# Side-chain replacements in a minibinder against a Pseudomonadota esterase

The target was an esterase from Pseudomonadota, possibly a single domain of the protein.

Target sequence: MNRRQFCLTAALALSACALPRAKQTARTQRAFIIHGWGATPDDHWFARLSAGLKARGYNVDVPALPDSRHADFQAWQRTLAEHIGMPQPDDLFIAHSLGNISLLHYLSHTRPPEIGGLVLVSGFAGKLPRLPEIEGYSIDRYVGQARLDLPAVRRMTANIACIISANDPIVAPAESMKLANALGARVITVPDAGHFLASDGFTELPQAWQALDGFANKAVLRIRPQPKAT

The starting binder, 85 residues long: MTLDERLEETYRQFQILMIMALKGFKYKKKMGKYTPEDEREHKELVAAFEAYEAAYLAGDKALTEEKGEALKKPFDKALAKFLHI

The two are predicted to dock like this:
């Protein structure tokens, strides 16, 4: 029997003697950043938000959704499944633009009873009026494959924020407002943010932190107190 | 929808897309990633849009439609570079 086994046994005994043994349920809280059409995990504000969340103790994943300028709906859903699996009660999701539809479909169909929160940036739930085809690609065709159960998503968490650009040329603010209303989301409106792209000046997204700071019942790295042996 | 209403709606849409494309080229310049191909495409887009806008503002409906059609290919290239959804 080595000292390591003895020390582990003694530590458990000391904890049991000092305070009731609480189940160690703390795990690193997961956060997912879901990019939109034409993007990669390193675009815009995604990497800076990821780094900030990691510094706060989150286990952050920014799935690289495949072939994002020719987005295949099923391939994106498979990638979300590979990275997220079954959504967990304290999971945090931040999504941009088409990533919102992809995420909301995934949540609608995995149907977790609870998640930690949603930050939905330039979100929409339906066809975008008068967007041209882009090299023969139709965003509306992608959107038509999604089946969103927004009432179910609304029941998964009260921590829902929508970040809306008042001059968004891609997703009209009214479309994002419709989504926010359907989800009962808090709304953060940003004047003159365009579509929240790096070319719009967004290599950081301070409004994401504003949204996260407004969330209740954050389960960030909760290590439940263990009784100390005395 | 009347011809005039359709032309006005198209003009507003093209103005919005033009702003987005110009922001994209400006950002590539700022990041040191603006290539000679980007310069050619940027100049082509600007020239095509100016010709289209001049026709629209002059009220020449047939020329507006002709120049609007000619603008689509330069826009497709710019959107393929800069559009994110």
């Amino acid at each position: 029997m080595n000292r390591r086994q003895f020390c582990l046994t003694a530590a458990l005994a000391l904890s049991a003697c000092a305070l009731p043994r609480a189940k160690q349920t703390a795990r690193t809280q997961r956060a997912f950043i879901i990019h939109g059409w034409g993007a990669t995990p390193d675009d815009h504000w995604f990497a800076r938000l990821s780094a900030g969340l990691k510094a706060r103790g989150y286990n952050v994943d920014v799935p690289a959704l495949p072939d994002s300028r020719h987005a295949d709906f099923q391939a994106w859903q498979r990638t979300l499944a590979e990275h997220i699996g079954m959504p967990q009660p304290d999971d945090l999701f931040i999504a941009h633009s088409l990533g919102n539809i992809s995420l909301l479909h995934y949540l609608s169909h995995t149907r977790p009873p609870e998640i930690g929160g949603l930050v939905l940036v330039s979100g929409f739930a339906g066809k975008l009026p008068r967007l041209p085809e882009i090299e023969g690609y139709s965003i509306d065709r992608y959107v038509g494959q999604a089946r969103l159960d927004l009432p179910a998503v609304r029941r998964m968490t009260a921590n829902i924020a929508c970040i809306i650009s008042a001059n968004d040329p891609i997703v009209a603010p009214a479309e994002s407002m419709k989504l926010a209303n359907a989800l009962g989301a808090r709304v953060i409106t940003v004047p003159d943010a365009g579509h929240f792209l790096a070319s719009d000046g967004f290599t950081e997204l301070p409004q994401a932190w504003q949204a996260l700071d407004g969330f209740a019942n954050k389960a960030v790295l909760r290590i439940r107190p263990q009784p100390k042996a005395t | 929808m009347t011809l005039d209403e359709r032309l006005e709606e198209t003009y507003r849409q093209f103005q919005i897309l033009m702003i987005m494309a110009l922001k994209g080229f400006k950002y590539k310049k700022k990041m040191g990633k603006y290539t000679p191909e980007d310069e050619r495409e940027h100049k082509e887009l600007v020239a095509a849009f100016e010709a289209y806008e001049a026709a629209y503002l002059a009220g020449d409906k047939a020329l507006t439609e002709e120049k609007g059609e000619a603008l689509k290919k330069p826009f497709d290239k710019a959107l393929a570079k800069f559009l994110h959804i």

The target site consisted mostly of loops. It included hydrophobic residues such as Trp37, Phe124, Ile134 and Ile170, and charged ones such as Arg69, Arg130, Glu135 and Asp200. None of these binders was made or assayed, and all structures and outcomes were computed.

## 1. p.Leu79Phe

Binder Leu79, in helix 3, grazed target Arg69, Pro132 and Ile134. What p.Leu79Phe produced was weaker predicted binding than the starting design. The complex could not be modelled with confidence, so the cause remained unclear.

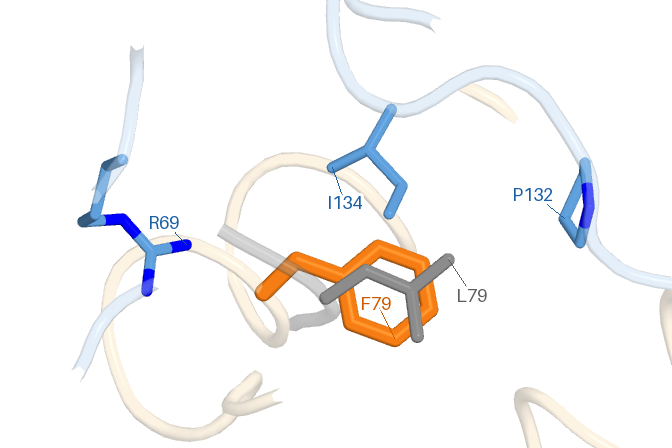
The p.Leu79Phe replacement, with the old side chain gray, the new one orange and target Arg69, Pro132 and Ile134 blue. These views use one predicted model apiece and draw its polar contacts as dashes; the description keeps to bonds found in a majority of the models.

## 2. p.His84Val

His84, in the binder's tail loop, lay against target Gly38, Ala39, His44 and Leu197 and hydrogen-bonded to His44 and Arg69. In the prediction, the variant seemed to bind about as strongly as the running best, and it was not kept. Valine retained only the Leu197 contact, suggesting that histidine's hydrogen bonds were dispensable here.

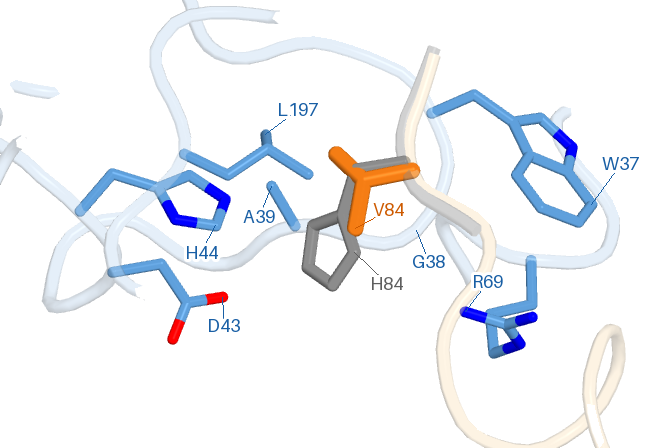
The p.His84Val replacement among target Gly38, Ala39, His44, Arg69 and Leu197.

## 3. p.Ile85Val

The binder's last residue, Ile85, nestled among target Trp37, Phe124, Leu131, Ile139 and Ile170, with backbone-to-backbone hydrogen bonds to Trp37 and Leu98. The binder bearing p.Ile85Val was predicted to outperform the running best and took its place. Valine kept those contacts and added a backbone hydrogen bond to target Ser97. Being one carbon smaller may have let the terminus settle more comfortably.

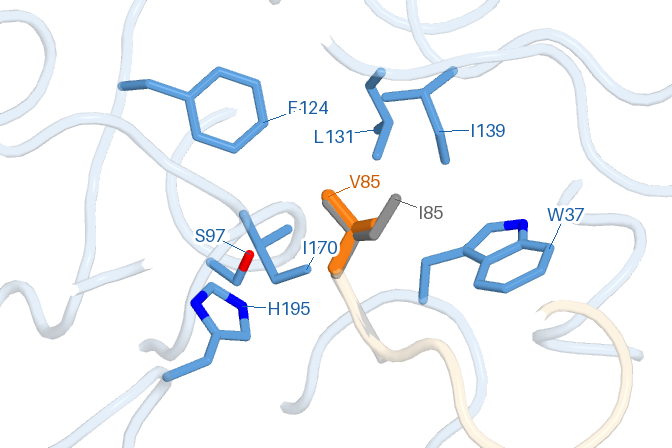
Target Trp37, Ser97, Phe124 and Ile170 around p.Ile85Val.

## 4. p.Leu79Phe with Val85

In the new running best, binder Leu79 still only brushed target Arg69, Pro132 and Ile134. With p.Leu79Phe, predicted binding weakened. The ring rested on target Pro132, and binder Met20 reached target Ile170. Despite these gains, a rigid aromatic group may have fitted less well than leucine.

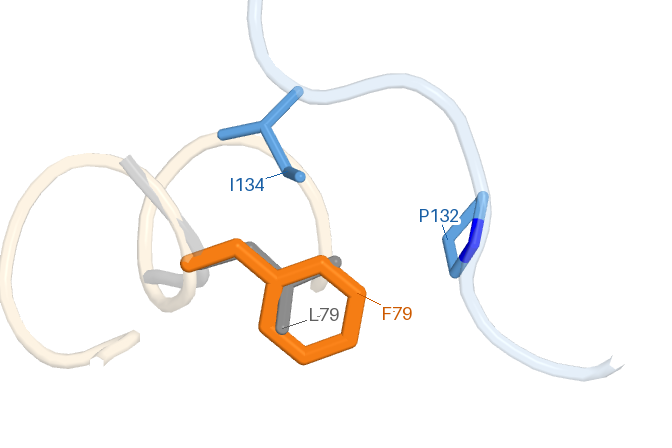
The p.Leu79Phe replacement beside target Pro132 and Ile134.

## 5. p.Leu83Phe

Leu83, in the binder's tail, lay against target Trp37, Leu131, Ile134 and Ile170, its backbone hydrogen-bonded to Arg69. The p.Leu83Phe variant was predicted to bind worse. Phenylalanine kept the same partners, but binder Val85 lost its packing against target Trp37, so the ring perhaps crowded the terminus.

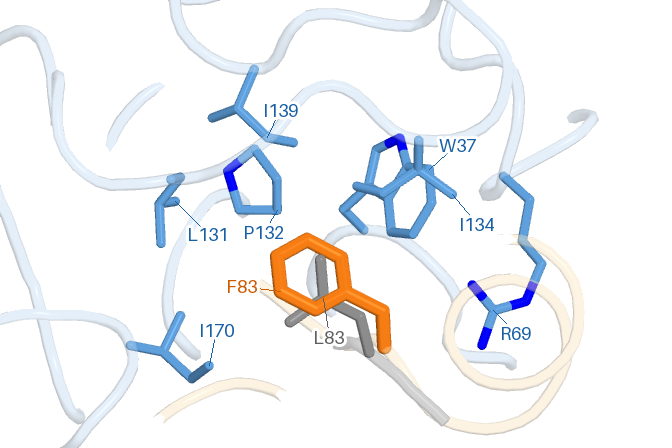
Target Trp37, Leu131, Ile134 and Ile170 around p.Leu83Phe.

## 6. p.Gly24Thr

Binder Gly24, in helix 1, made only glancing contact with target Ser199. What p.Gly24Thr produced was far weaker predicted binding. Threonine also hardly reached Ser199, while binder Met20 gained contacts with target Pro169 and Ile170. These changes did not explain the loss, though the position may have lacked room for a branched side chain.

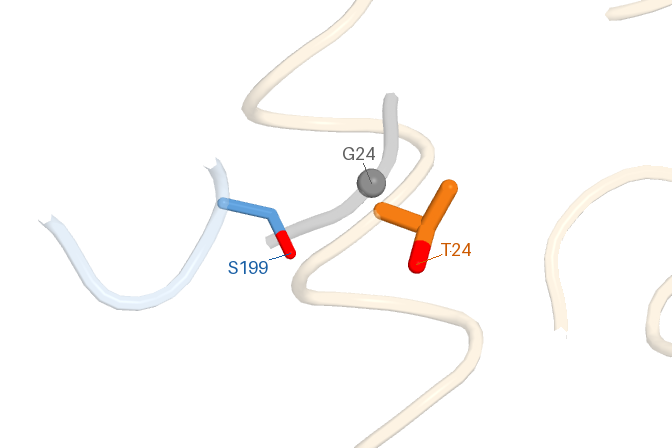
The p.Gly24Thr replacement near target Ser199.

## 7. p.Phe82Arg

Binder Phe82, in helix 3, scarcely met target Arg69. The modelled variant seemed to bind far less strongly than the running best. Arginine engaged Arg69 no further. Helix 1 gained contacts with target residues 129–131, but binder His84 lost target Ala39 and binder Val85 lost target Phe124. The phenyl ring may have helped position the tail.

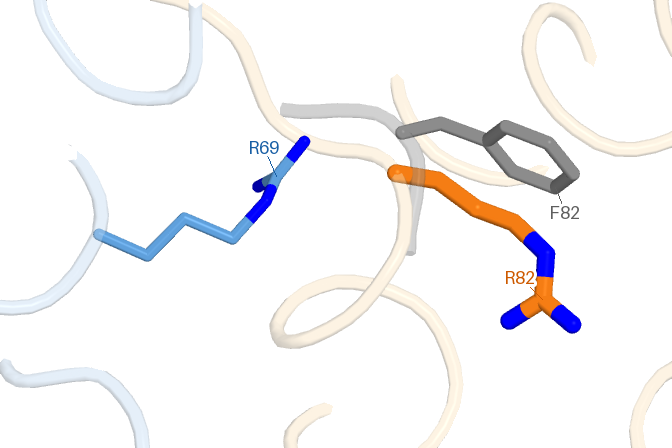
The p.Phe82Arg replacement beside target Arg69.

## 8. p.Ala80Glu

Binder Ala80, in helix 3, touched target Glu135 and hydrogen-bonded through its backbone to target Arg69. The binder bearing p.Ala80Glu underperformed the running best in the prediction. Glutamate kept both contacts but brought a negative charge close to Glu135, probably causing repulsion. Binder Lys81 also lost its backbone bond to Arg69.

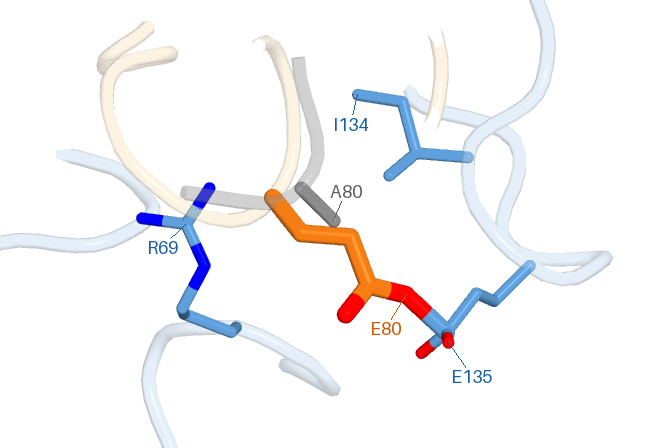
Target Arg69, Ile134 and Glu135 around p.Ala80Glu.

## 9. p.Ile16Leu

Binder Ile16, in helix 1, rested on target Pro169. With p.Ile16Leu, predicted binding held steady, and the running best stayed unchanged. Leucine touched both target Asn167 and Pro169, apparently serving as well as its isomer. Binder Lys81 again lost its bond to target Arg69, so that loss need not be costly.

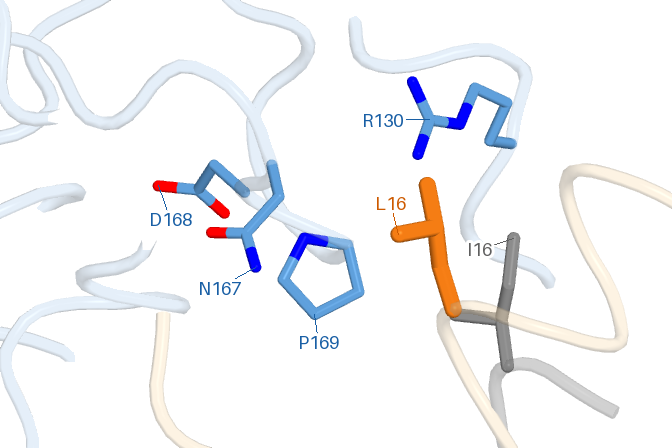
The p.Ile16Leu replacement near target Asn167 and Pro169.

## 10. p.Leu79Trp

This design put tryptophan in place of binder Leu79, which skimmed target Arg69, Pro132 and Ile134. The variant was computed to bind worse. Tryptophan pressed against Pro132 and Ile134 and formed a backbone hydrogen bond to Arg69. As with phenylalanine, accommodating the ring may have cost more than the added contact repaid.

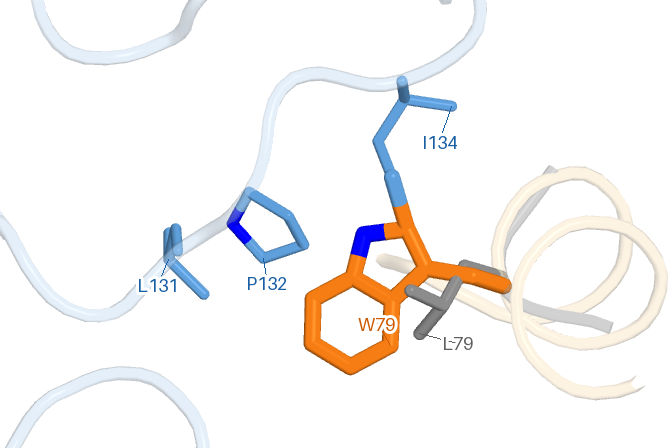
Target Leu131, Pro132 and Ile134 around p.Leu79Trp.

## 11. p.Lys23His

Binder Lys23, in helix 1, formed a salt bridge with target Asp200. What p.Lys23His produced was much weaker predicted binding. Histidine offered Asp200 only a hydrogen bond, and binder Lys81 lost its bond to target Arg69. Since histidine is shorter and mostly uncharged at neutral pH, the missing charge pair was the likely cause.

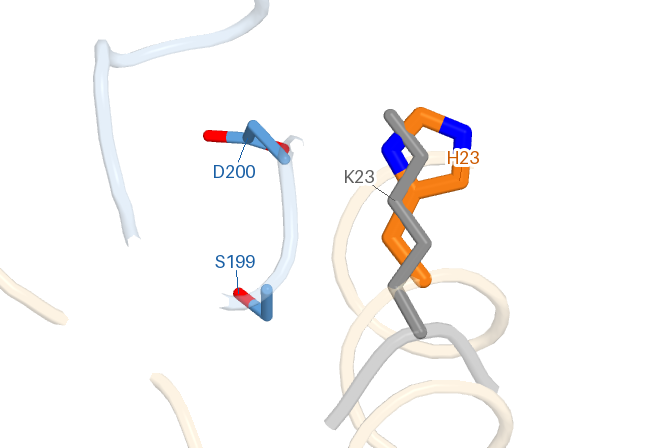
The p.Lys23His replacement beside target Ser199 and Asp200.

## 12. p.Phe82Tyr

This replacement added a hydroxyl to binder Phe82, which lightly touched target Arg69. In the model, the variant seemed to bind less strongly than the running best. Tyrosine stayed equally peripheral, while binder Gln13 and Met20 gained contacts with target Arg130 and Ile170, respectively. The contacts offered no clear reason for the decline.

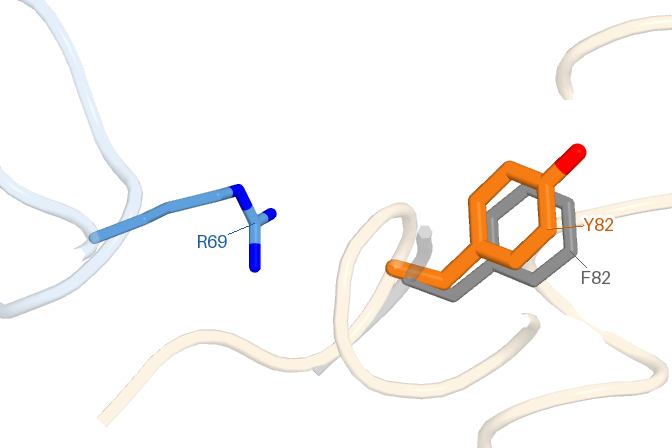
The p.Phe82Tyr replacement near target Arg69.

## 13. p.Lys81Tyr

Binder Lys81, in helix 3, hydrogen-bonded through its backbone to target Arg69. The binder bearing p.Lys81Tyr was predicted to fall far short of the running best. That bond disappeared and binder Val85 lost target Phe124, although binder Gln13 gained contacts with target Pro129, Arg130 and Pro132. Given design 9, a disturbed tail seemed a likelier cause than the lost bond alone.

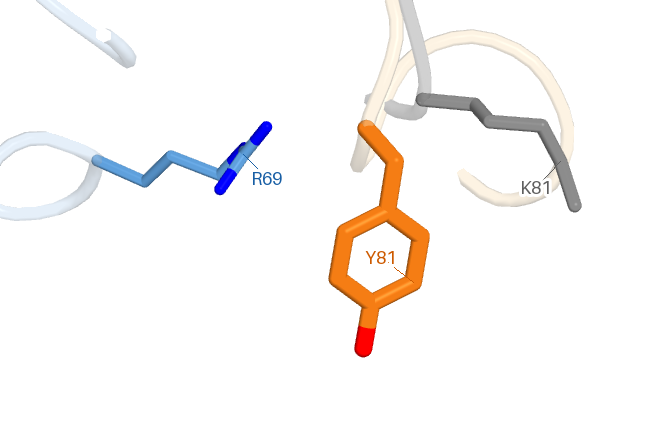
Target Arg69 beside p.Lys81Tyr.

## 14. p.His84Ser

In the running best, binder His84 contacted target Gly38, Ala39, His44 and Leu197, hydrogen-bonding to His44. With p.His84Ser, predicted binding weakened. Serine bonded to target His44 and the Trp37 backbone but packed only against Leu197, and binder Lys81 lost its bond to target Arg69. Valine had been tolerated, albeit alongside binder Ile85, so bulk perhaps mattered more than hydrogen bonding.

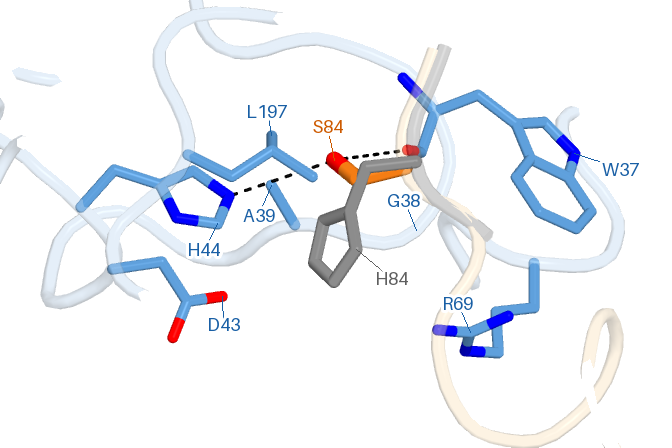
The p.His84Ser replacement among target Trp37, His44 and Leu197.

## 15. p.Leu17Gly

Binder Leu17, in helix 1, had no consistent contact with the target. The p.Leu17Gly variant was predicted to bind better and became the running best. Glycine made no lasting contact either, but binder Gln13 gained target Leu131 and Pro132, and binder Ile16 moved from target Pro169 to Arg130. Although glycine usually destabilizes helices, removing the side chain may have let this helix reseat itself.

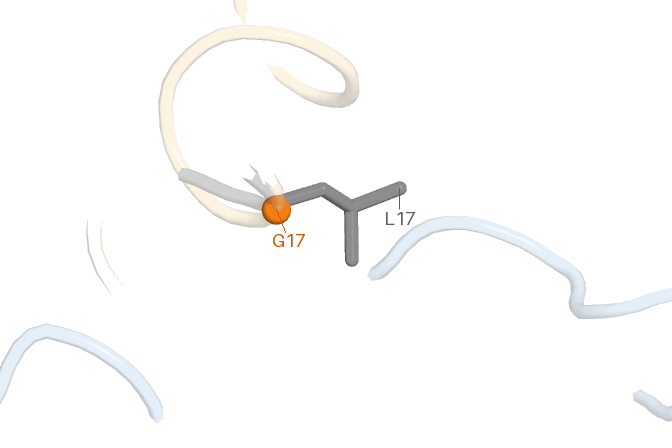
The p.Leu17Gly replacement, with the old binder overlaid on the new pose and no target residue near enough to draw.

## 16. p.Glu9Leu

Binder Glu9, in helix 1, just brushed target Pro129. What p.Glu9Leu produced was tighter predicted binding, and it was carried forward. Leucine lay against target Arg130. Arginine has a nonpolar stem beneath its charged tip, which may explain why a hydrophobic neighbour suited it.

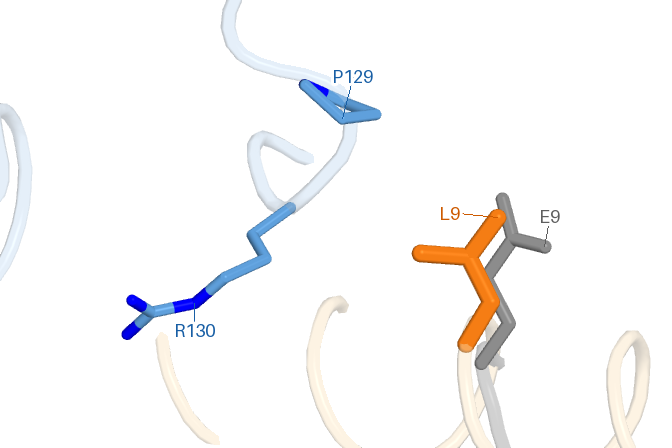
Target Pro129 and Arg130 beside p.Glu9Leu.

## 17. p.Phe82Met

Binder Phe82 still made only marginal contact with target Arg69. The modelled p.Phe82Met variant seemed to bind less strongly than the running best. Methionine found no stable target partner. Binder Arg12 gained target Arg130, but binder Leu79 and Val85 lost their backbone bonds to target Arg69 and Ser97, respectively. This again suggested an indirect, supporting role for phenylalanine.

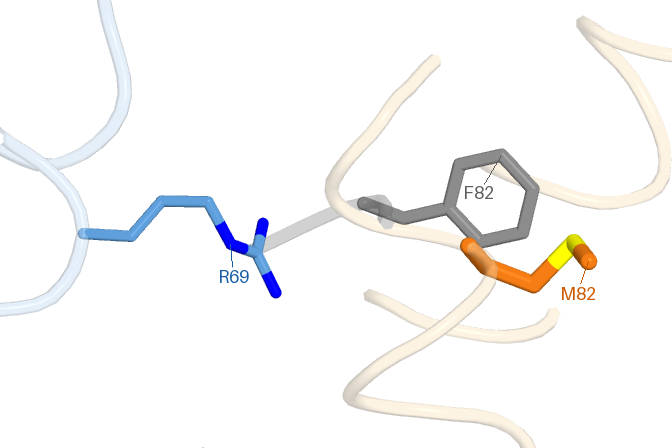
The p.Phe82Met replacement near target Arg69.

## 18. p.Leu83Ser

Binder Leu83 now leaned on target Trp37 and Ile134, its backbone bonded to Arg69. The binder bearing p.Leu83Ser was predicted to underperform the running best. Serine added a hydrogen bond to Arg69 but gave up Trp37, and among other shifts binder Val85 lost target Phe124. The polar bond probably could not make up for the lost hydrophobic packing.

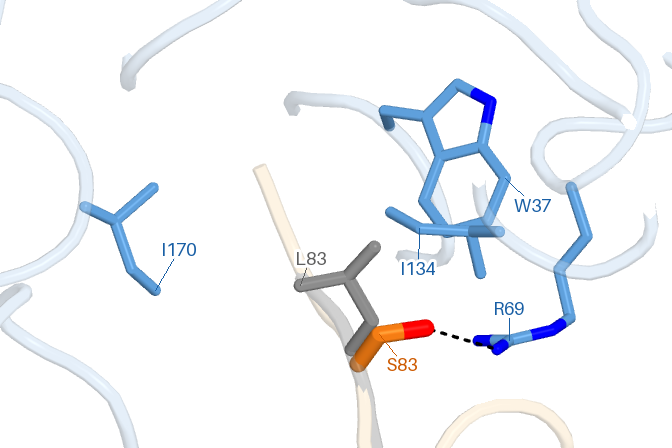
Target Trp37, Arg69, Ile134 and Ile170 around p.Leu83Ser.

## The overall best

Design 16, combining p.Glu9Leu, p.Leu17Gly and p.Ile85Val, was the best overall. It was predicted to bind far better than the start, with a confidently modelled interface.

Final sequence: MTLDERLELTYRQFQIGMIMALKGFKYKKKMGKYTPEDEREHKELVAAFEAYEAAYLAGDKALTEEKGEALKKPFDKALAKFLHV

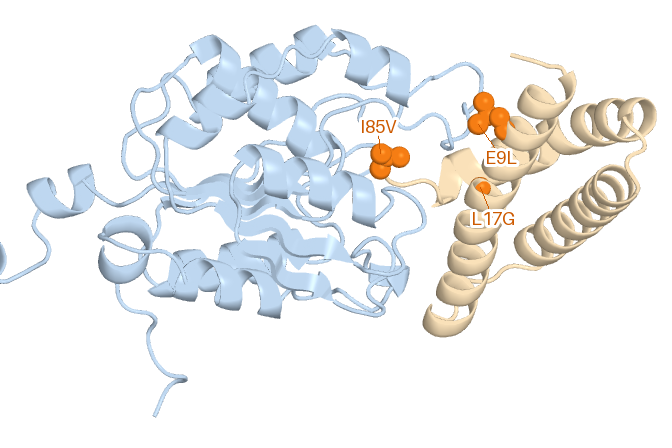
The final complex, with the target pale blue, the binder pale orange and side chains differing from the start as orange spheres.

## What the predictions favored

The binder's tail carried much of the interface, and there the predictions favored moderately sized side chains. Valine at 85 suited the target pocket lined by Phe124, Leu131, Ile139 and Ile170. Leucine at 83, against target Trp37 and Ile134, beat both phenylalanine and serine. Position 84 accepted histidine or, in the starting design, valine, while serine fared worse.

In binder helix 1, they favored a positively charged lysine at 23 opposite target Asp200, leucine at 9 against target Arg130, isoleucine or leucine at 16, and glycine at 17 and 24. Binder Gln13 and Tyr27 also contacted the target but were never varied.

In binder helix 3, they favored keeping Leu79, Ala80 and Lys81, whose backbones bonded to target Arg69, and Phe82 despite its scant contact. The changes to avoid there were aromatic rings at 79 or 81, a negative charge at 80 facing target Glu135, and tyrosine, methionine or especially arginine at 82.